# Side-chain substitutions in a minibinder for an HTH arsR-type protein

The target is a bacterial HTH arsR-type domain-containing protein.

Target sequence: MTEFDEEDRADALFHALADRTRRDIMRRVLAGEYSVSALAAKYDMSFAAVQKHVAVLQKAGLLTKRRDGREQLASGDVTAVRSVASMLTELEQVWRGRIARIDELLASDPTSHTEPKE

Starting binder sequence: SKDDLDDFKNKQRKAISFIKEAAKKASEALDELEEKDGDKDNEELIDSVLEPLMKALAAYLAFPSS

Predicted starting complex, target first:
Amino acid sequence: MTEFDEEDRADALFHALADRTRRDIMRRVLAGEYSVSALAAKYDMSFAAVQKHVAVLQKAGLLTKRRDGREQLASGDVTAVRSVASMLTELEQVWRGRIARIDELLASDPTSHTEPKE
Amino acid sequence: SKDDLDDFKNKQRKAISFIKEAAKKASEALDELEEKDGDKDNEELIDSVLEPLMKALAAYLAFPSS
């Protein structure tokens, strides 16, 4: 997994979780399974608006749906949430490397004329 | 300027510390969640994971990579 792939994934996860309603949906579906109808009943918005939120979470991989008769049941993916924590640890390492590289460049910059050839 | 570079580094170090703490809290909360019975998960525990993670992601994404 490259640094670029991690940043794309971080952006997708941030977008999915930036919305207060979507965070509340995740809290509920990690605690139990809910039909999309049951989720819609908890919010003062249209059924279609709630479906759109669920679709965003599903596309980001944070939520899965399964069919149970005539209903779609949503549940949160605990493994996916754990992978967010792991991804943040990896991003921390990248970031520490960037700071260390800046420090190295500043320490090596030109008072010594370490540019060996031109 | 030197003051601008020091400020940039300090902001980066703060973001790193925030990300590290959020990842630690999330991992600890998820370990506790997995030790409990199935779908009787504590909603407060789950919320204590998600908001710090979202804020850590926001902090990471607010600083451009070079």

All structures and binding effects described here are computed predictions, and however plausible, they have not been measured.

## Contacts along the two binder helices

The first variant combines K9R and A56L, and its predicted effect on binding, judged against the starting design, is a reduction. Originally, binder K9 in helix 1 forms a salt bridge with target D103, and binder A56 in helix 2 rests against target L88. The variant cannot be placed reliably on the target, so its contacts are unknown. Arginine preserves the charge, which makes the larger leucine the more suspect change, but the starting design remains the running best either way.

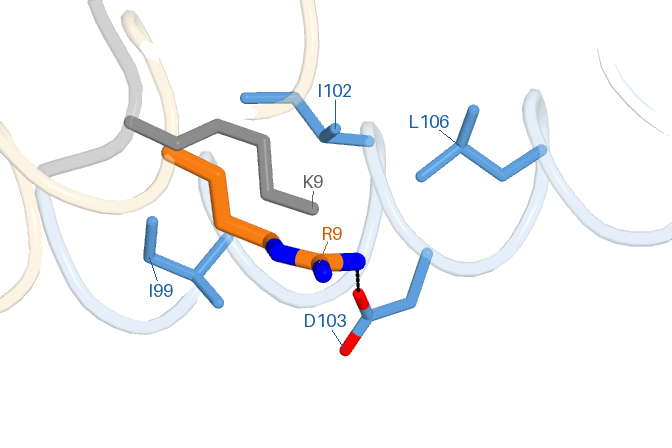
K9R near target I99, I102, D103 and L106, with the old side chain in gray, the new one in orange and target residues in blue. Here and below, any dashes link polar atoms that lie close in one sampled model; the text goes by what most predictions agree on, which may be fewer bonds.

Introduced into the binder, E43N and F63M give a predicted affinity that is conserved. In helix 2, the shorter N43 only grazes target R27, which the glutamate lay against, while M63 takes over the phenylalanine's contact with target W95. A flexible nonpolar chain apparently serves there about as well as a ring. As with every neutral variant, the substitutions are not kept.

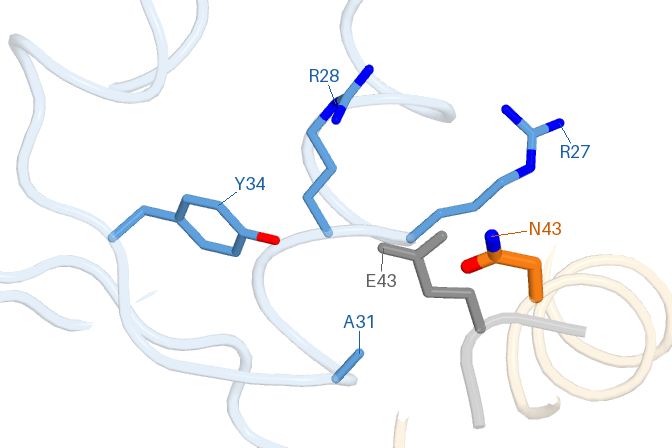
E43N beside target R27, R28, A31 and Y34.

Modelled binding after R13M and F63V is about the same. M13 in helix 1 keeps the arginine's contact with target I99 but cannot form its salt bridge with target D103, and the short V63 hardly reaches target W95. Neither the ion pair nor the ring seems essential.

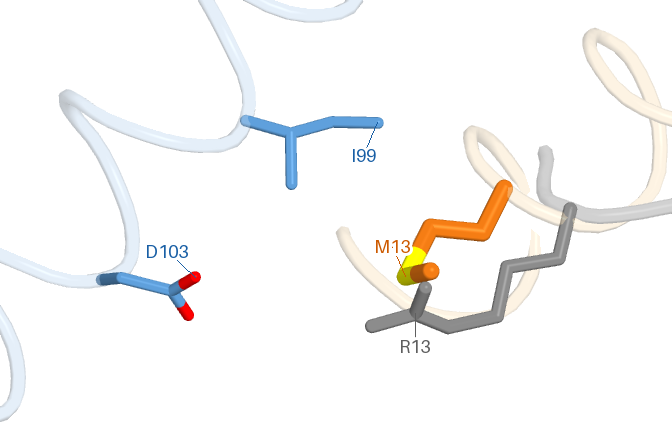
R13M with target I99 and D103.

The L5V and L50I changes are together neutral for predicted binding. V5, near the start of helix 1, still meets target L106. In helix 2, I50 touches target R23 and L30, whereas the leucine touched M26, so one nonpolar contact surface appears to compensate for another.

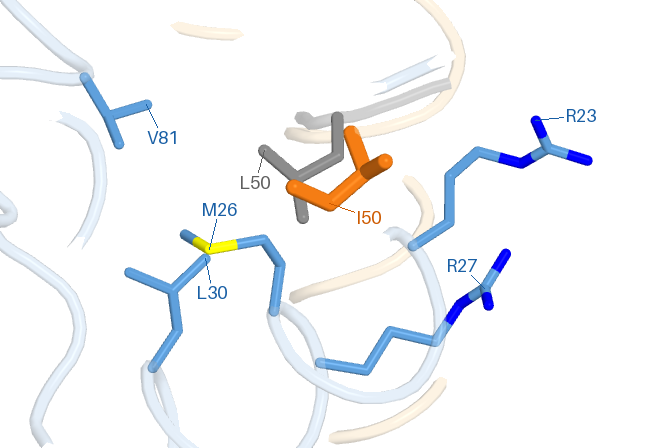
L50I among target R23, M26, R27, L30 and V81.

## The surfaces around target R96 and F14

The predicted effect of S17D and L61A, judged against the running best, is a large improvement. Binder S17 in helix 1 has no lasting partner, but D17 forms a salt bridge with target R96, and the like-charge approach between binder K20 and R96 disappears. In helix 2, A61 retains contact with target F14 and gives up the leucine's contacts with A10 and D11. Better charge pairing is a plausible cause, although the two substitutions are not tested separately. Both are carried forward.

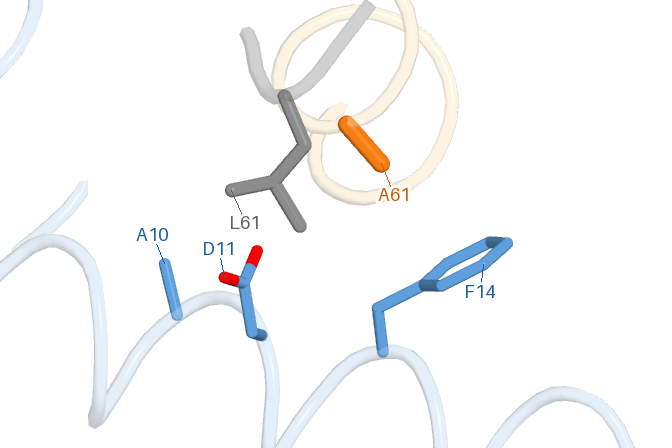
L61A facing target A10, D11 and F14.

Introduced into this new running best, I16L and M54Y give a computed affinity that is greatly improved. L16 in helix 1 stays against target E92, W95 and R96 but leaves I99. In helix 2, Y54 keeps the methionine's contacts with target F14 and L17 and extends to A18 and R23. The broad ring may cover this patch more fully, and leucine generally suits a helix better than isoleucine, so either could contribute. Both are retained, although binder Y60 loses its hydrogen bond to target E7.

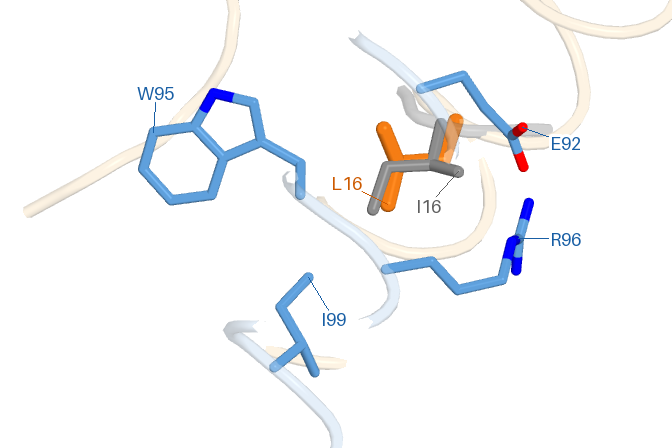
I16L against target E92, W95, R96 and I99.

## Target L88, W95 and the interface margins

Predicted binding after I19F and A56L is much weaker, and the pair is discarded. Binder positions 19 and 56, on different helices, both touch target L88 before and after the change, and F19 also reaches target E92. Elsewhere, binder L50 loses target M26. Enlarging two side chains that converge on the same leucine may crowd the interface and shift the helices.

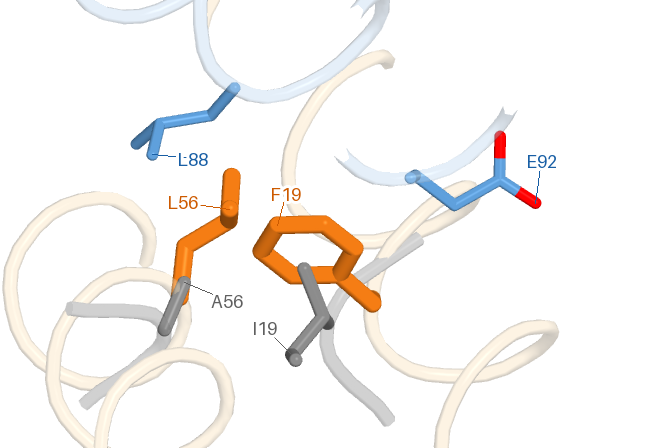
I19F and A56L with target L88 and E92.

The R13K and K14V changes, both in helix 1, are neutral for modelled binding. By this stage binder R13 only brushes target R96, and lysine does likewise. Binder position 14 has no steady partner as either lysine or valine, so little at the interface changes.

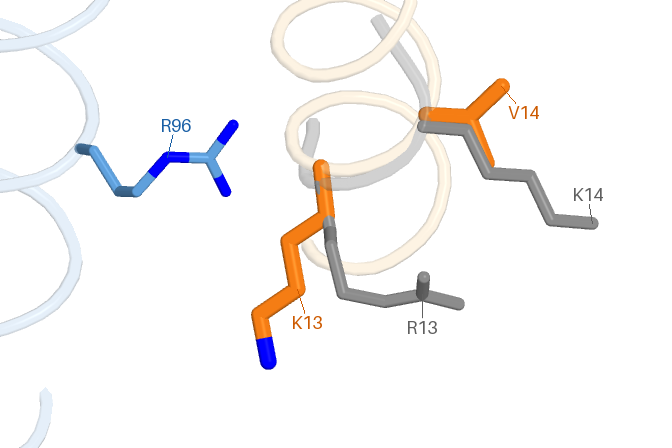
R13K and K14V with target R96.

The predicted effect of A61R and F63M, judged against the running best, is neutral. R61 keeps the alanine's contact with target F14 and adds a salt bridge to target D11 and a hydrogen bond to target H15, while M63 again preserves contact with target W95. The new polar bonds may only repay the cost of ordering a long side chain and displacing water.

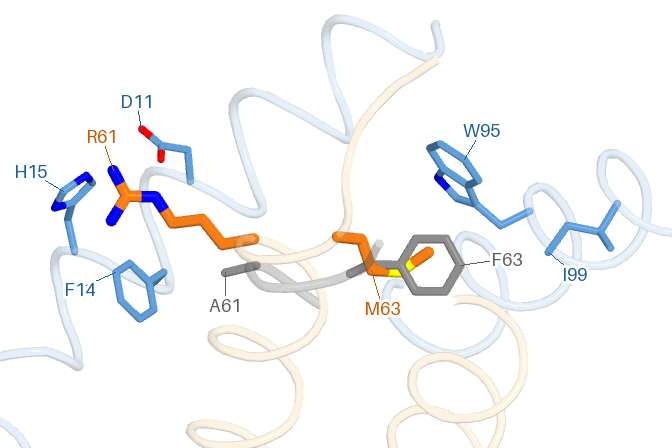
A61R and F63M with target D11, F14, H15, W95 and I99.

Introduced into the binder, K20N and Y60G give a predicted affinity that is compromised, and neither is kept. N20 in helix 1 touches target E92 as the lysine did, though without a positive charge. In helix 2, Y60 lies against target A10 and L91, whereas G60 leaves both and makes only a marginal contact with target W95. Removing the ring probably leaves nonpolar surface uncovered, but K20N may share the cost.

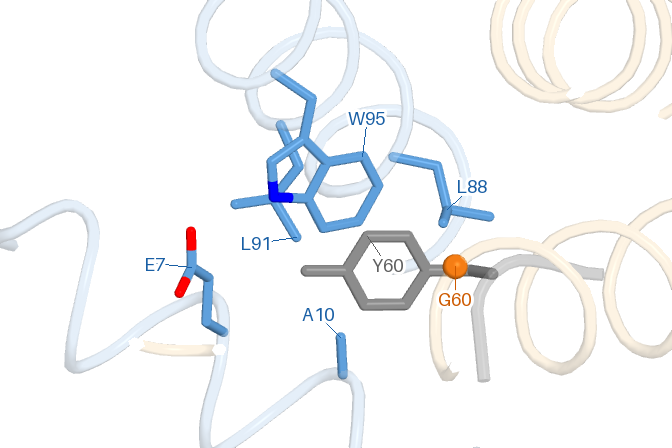
Y60G amid target E7, A10, L88, L91 and W95.

Computed binding after D3K and A59V is essentially the same. Reversing the charge at binder position 3 removes a salt bridge with target K117, and position 59 in helix 2 makes no stable target contact with either side chain. The lost bridge joins residues near the ends of both chains, where mobility may limit its value.

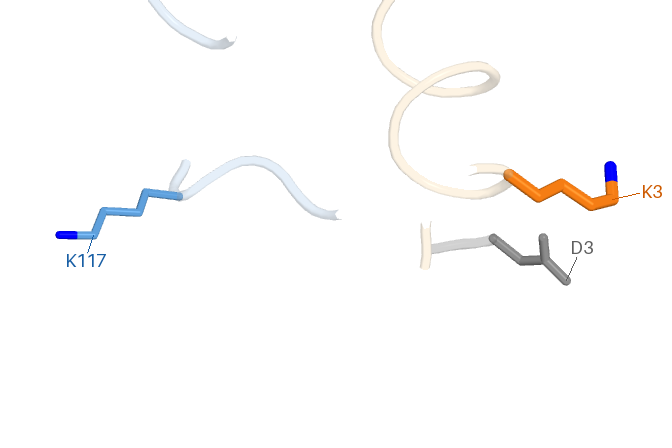
D3K with target K117.

The L53H and Y60E changes severely hurt predicted binding and are dropped. In the running best, binder L53 sits against target V84 and A85, and binder Y60 against target A10 and L91. No dependable binding geometry emerges for the variant, so the explanation rests on the old contacts. A polar histidine and a charged glutamate would both be costly to bury against these nonpolar residues, and the glutamate could also be repelled by target E7.

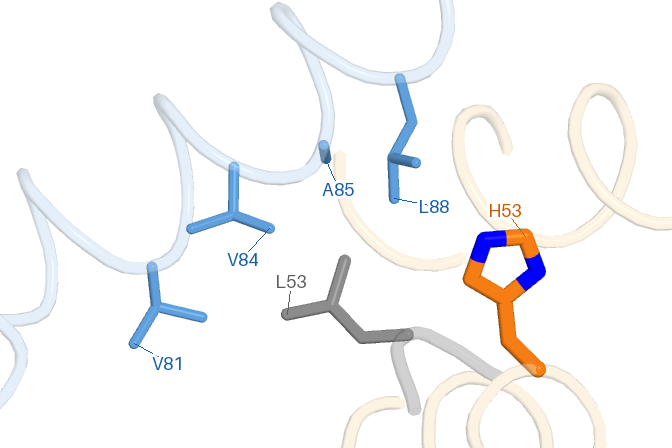
L53H near target V81, V84, A85 and L88, with the variant superimposed on the earlier design's pose.

The predicted effect of A56G, Y60F and P64I, judged against the running best, is an improvement. All three lie in helix 2. G56 largely withdraws from target L88, while F60 keeps the tyrosine's contacts with target A10 and L91 and adds E7 and W95. I64 also meets W95, where the proline had no consistent partner. Fuller nonpolar coverage of the tryptophan is a reasonable explanation, though no single substitution can be credited. All three enter the running best.

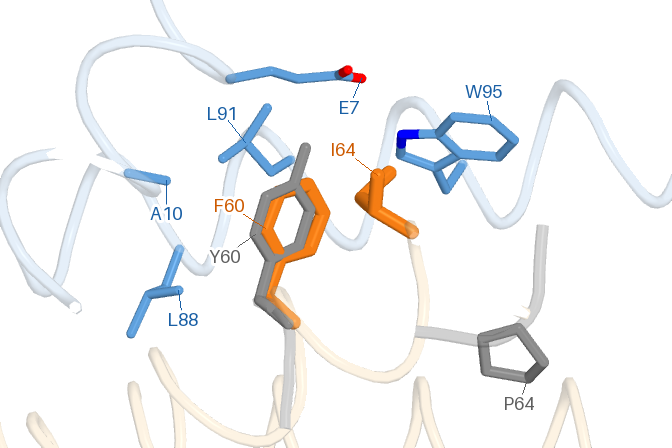
Y60F and P64I with target E7, A10, L88, L91 and W95.

## Outer positions and the face between the helices

Introduced into the binder, K2S and D7K give a modelled affinity that is conserved. Both lie early in helix 1 and have no persistent target contact before or after, which probably explains why their charges matter little.

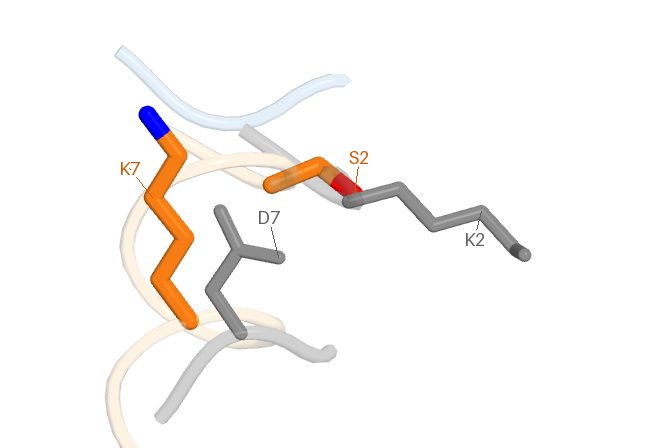
K2S and D7K, with no target residue close enough to be drawn.

Predicted binding after D4Y and K20H is about the same. Binder position 4 stays clear of the target, and H20 maintains the lysine's contact with target E92. A full positive charge at position 20 therefore seems unnecessary, which points toward Y60G as the main cause of the earlier loss with K20N.

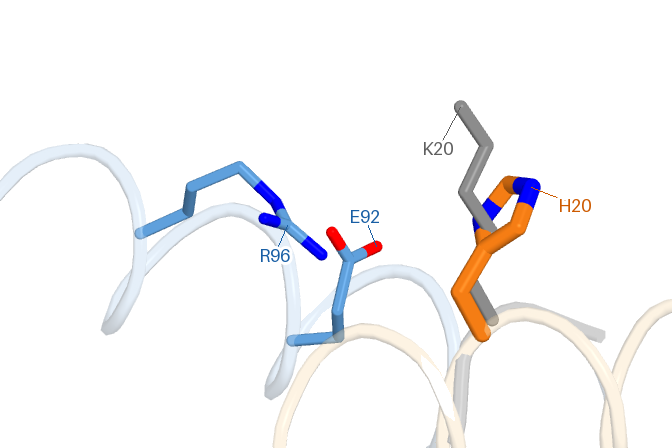
K20H with target E92 and R96.

The D6R, K40E and A61R changes are neutral for computed binding. Binder positions 6, in helix 1, and 40, in the connecting loop, remain without regular target partners. R61 keeps contact with target F14 and again pairs with target D11, and once more the added salt bridge brings no evident gain.

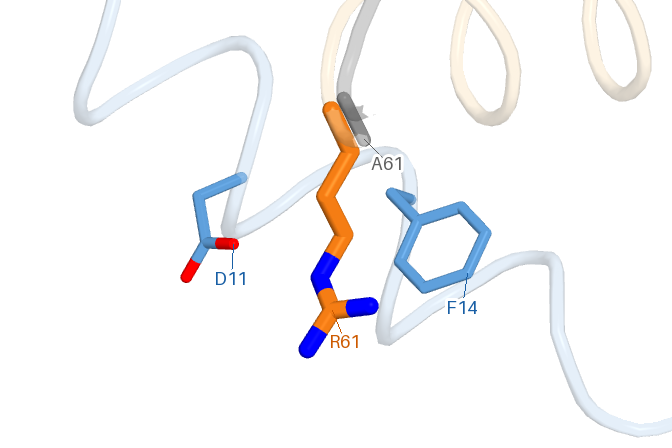
A61R with target D11 and F14.

The predicted effect of D6R and E43S, judged against the running best, is neutral. Binder position 6 again stays off the target. E43, which touched target R27 in the starting design, no longer has a steady contact, so serine has little to disturb.

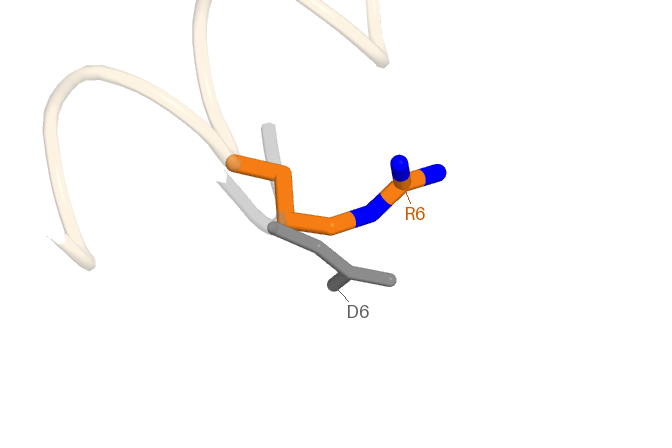
D6R, with no target residue near enough to be shown.

Introduced into the binder, A26V and G56W give a predicted affinity that is badly compromised, and they are not adopted. V26 in helix 1 presses against target A85, which the alanine only skimmed. W56 meets target M87 and L88, where the glycine scarcely reached L88. Meanwhile, binder L50, L53 and Y54 lose their contacts with target M26, A85 and F14, respectively. The added bulk appears to lever helix 2 out of its seat.

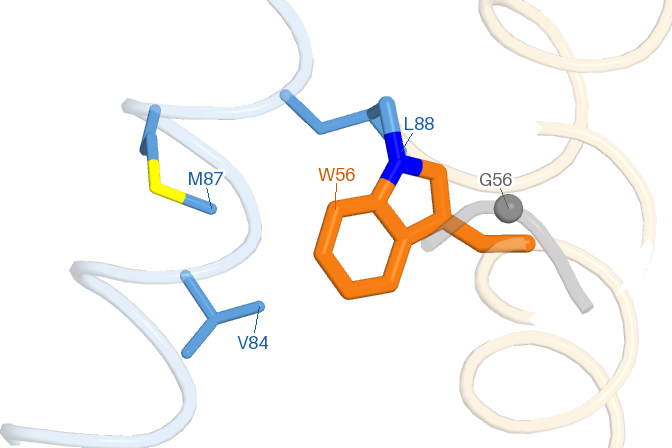
G56W against target V84, M87 and L88.

## What the target wants from a binder

The best design overall carries I16L, S17D, M54Y, A56G, Y60F, L61A and P64I. It has a confidently modelled interface and is predicted to bind far better than the starting design.

Final binder sequence: SKDDLDDFKNKQRKALDFIKEAAKKASEALDELEEKDGDKDNEELIDSVLEPLYKGLAAFAAFISS

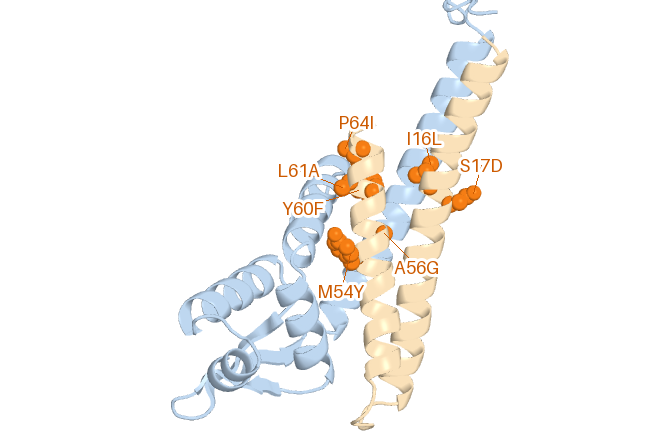
The whole final complex, with the target in pale blue, the binder in pale orange and side chains that differ from the start as orange spheres.

The predictions favor a continuous nonpolar face on binder helix 2. I46 and L50 cover the area around target R27 and L30, L53 meets target V84 and A85, and L57 spans target A10, L13, F14, V84 and L88. Aromatic side chains suit position 54, beside target F14 and L17, and position 60, between target A10, L91 and W95. Binder F63, I64 and L16 add nonpolar cover around W95, while alanine suffices at position 61.

The favored charged contacts pair binder acids with target arginines: D17 with R96, D31 and E34 with R82, and D47 with R27. Of these, only D17 is introduced by substitution, and then with a partner. Ion pairs from binder positions 3, 13 and 61 appear optional.

The predictions disfavor stripping the ring from position 60 and placing polar groups at positions 53 and 60. They also favor alanine or glycine at position 56, opposite target L88. Every variant with a larger residue there is predicted to bind more weakly, although each carries a second substitution, so added bulk at neighboring binder positions 19 and 26 also calls for caution.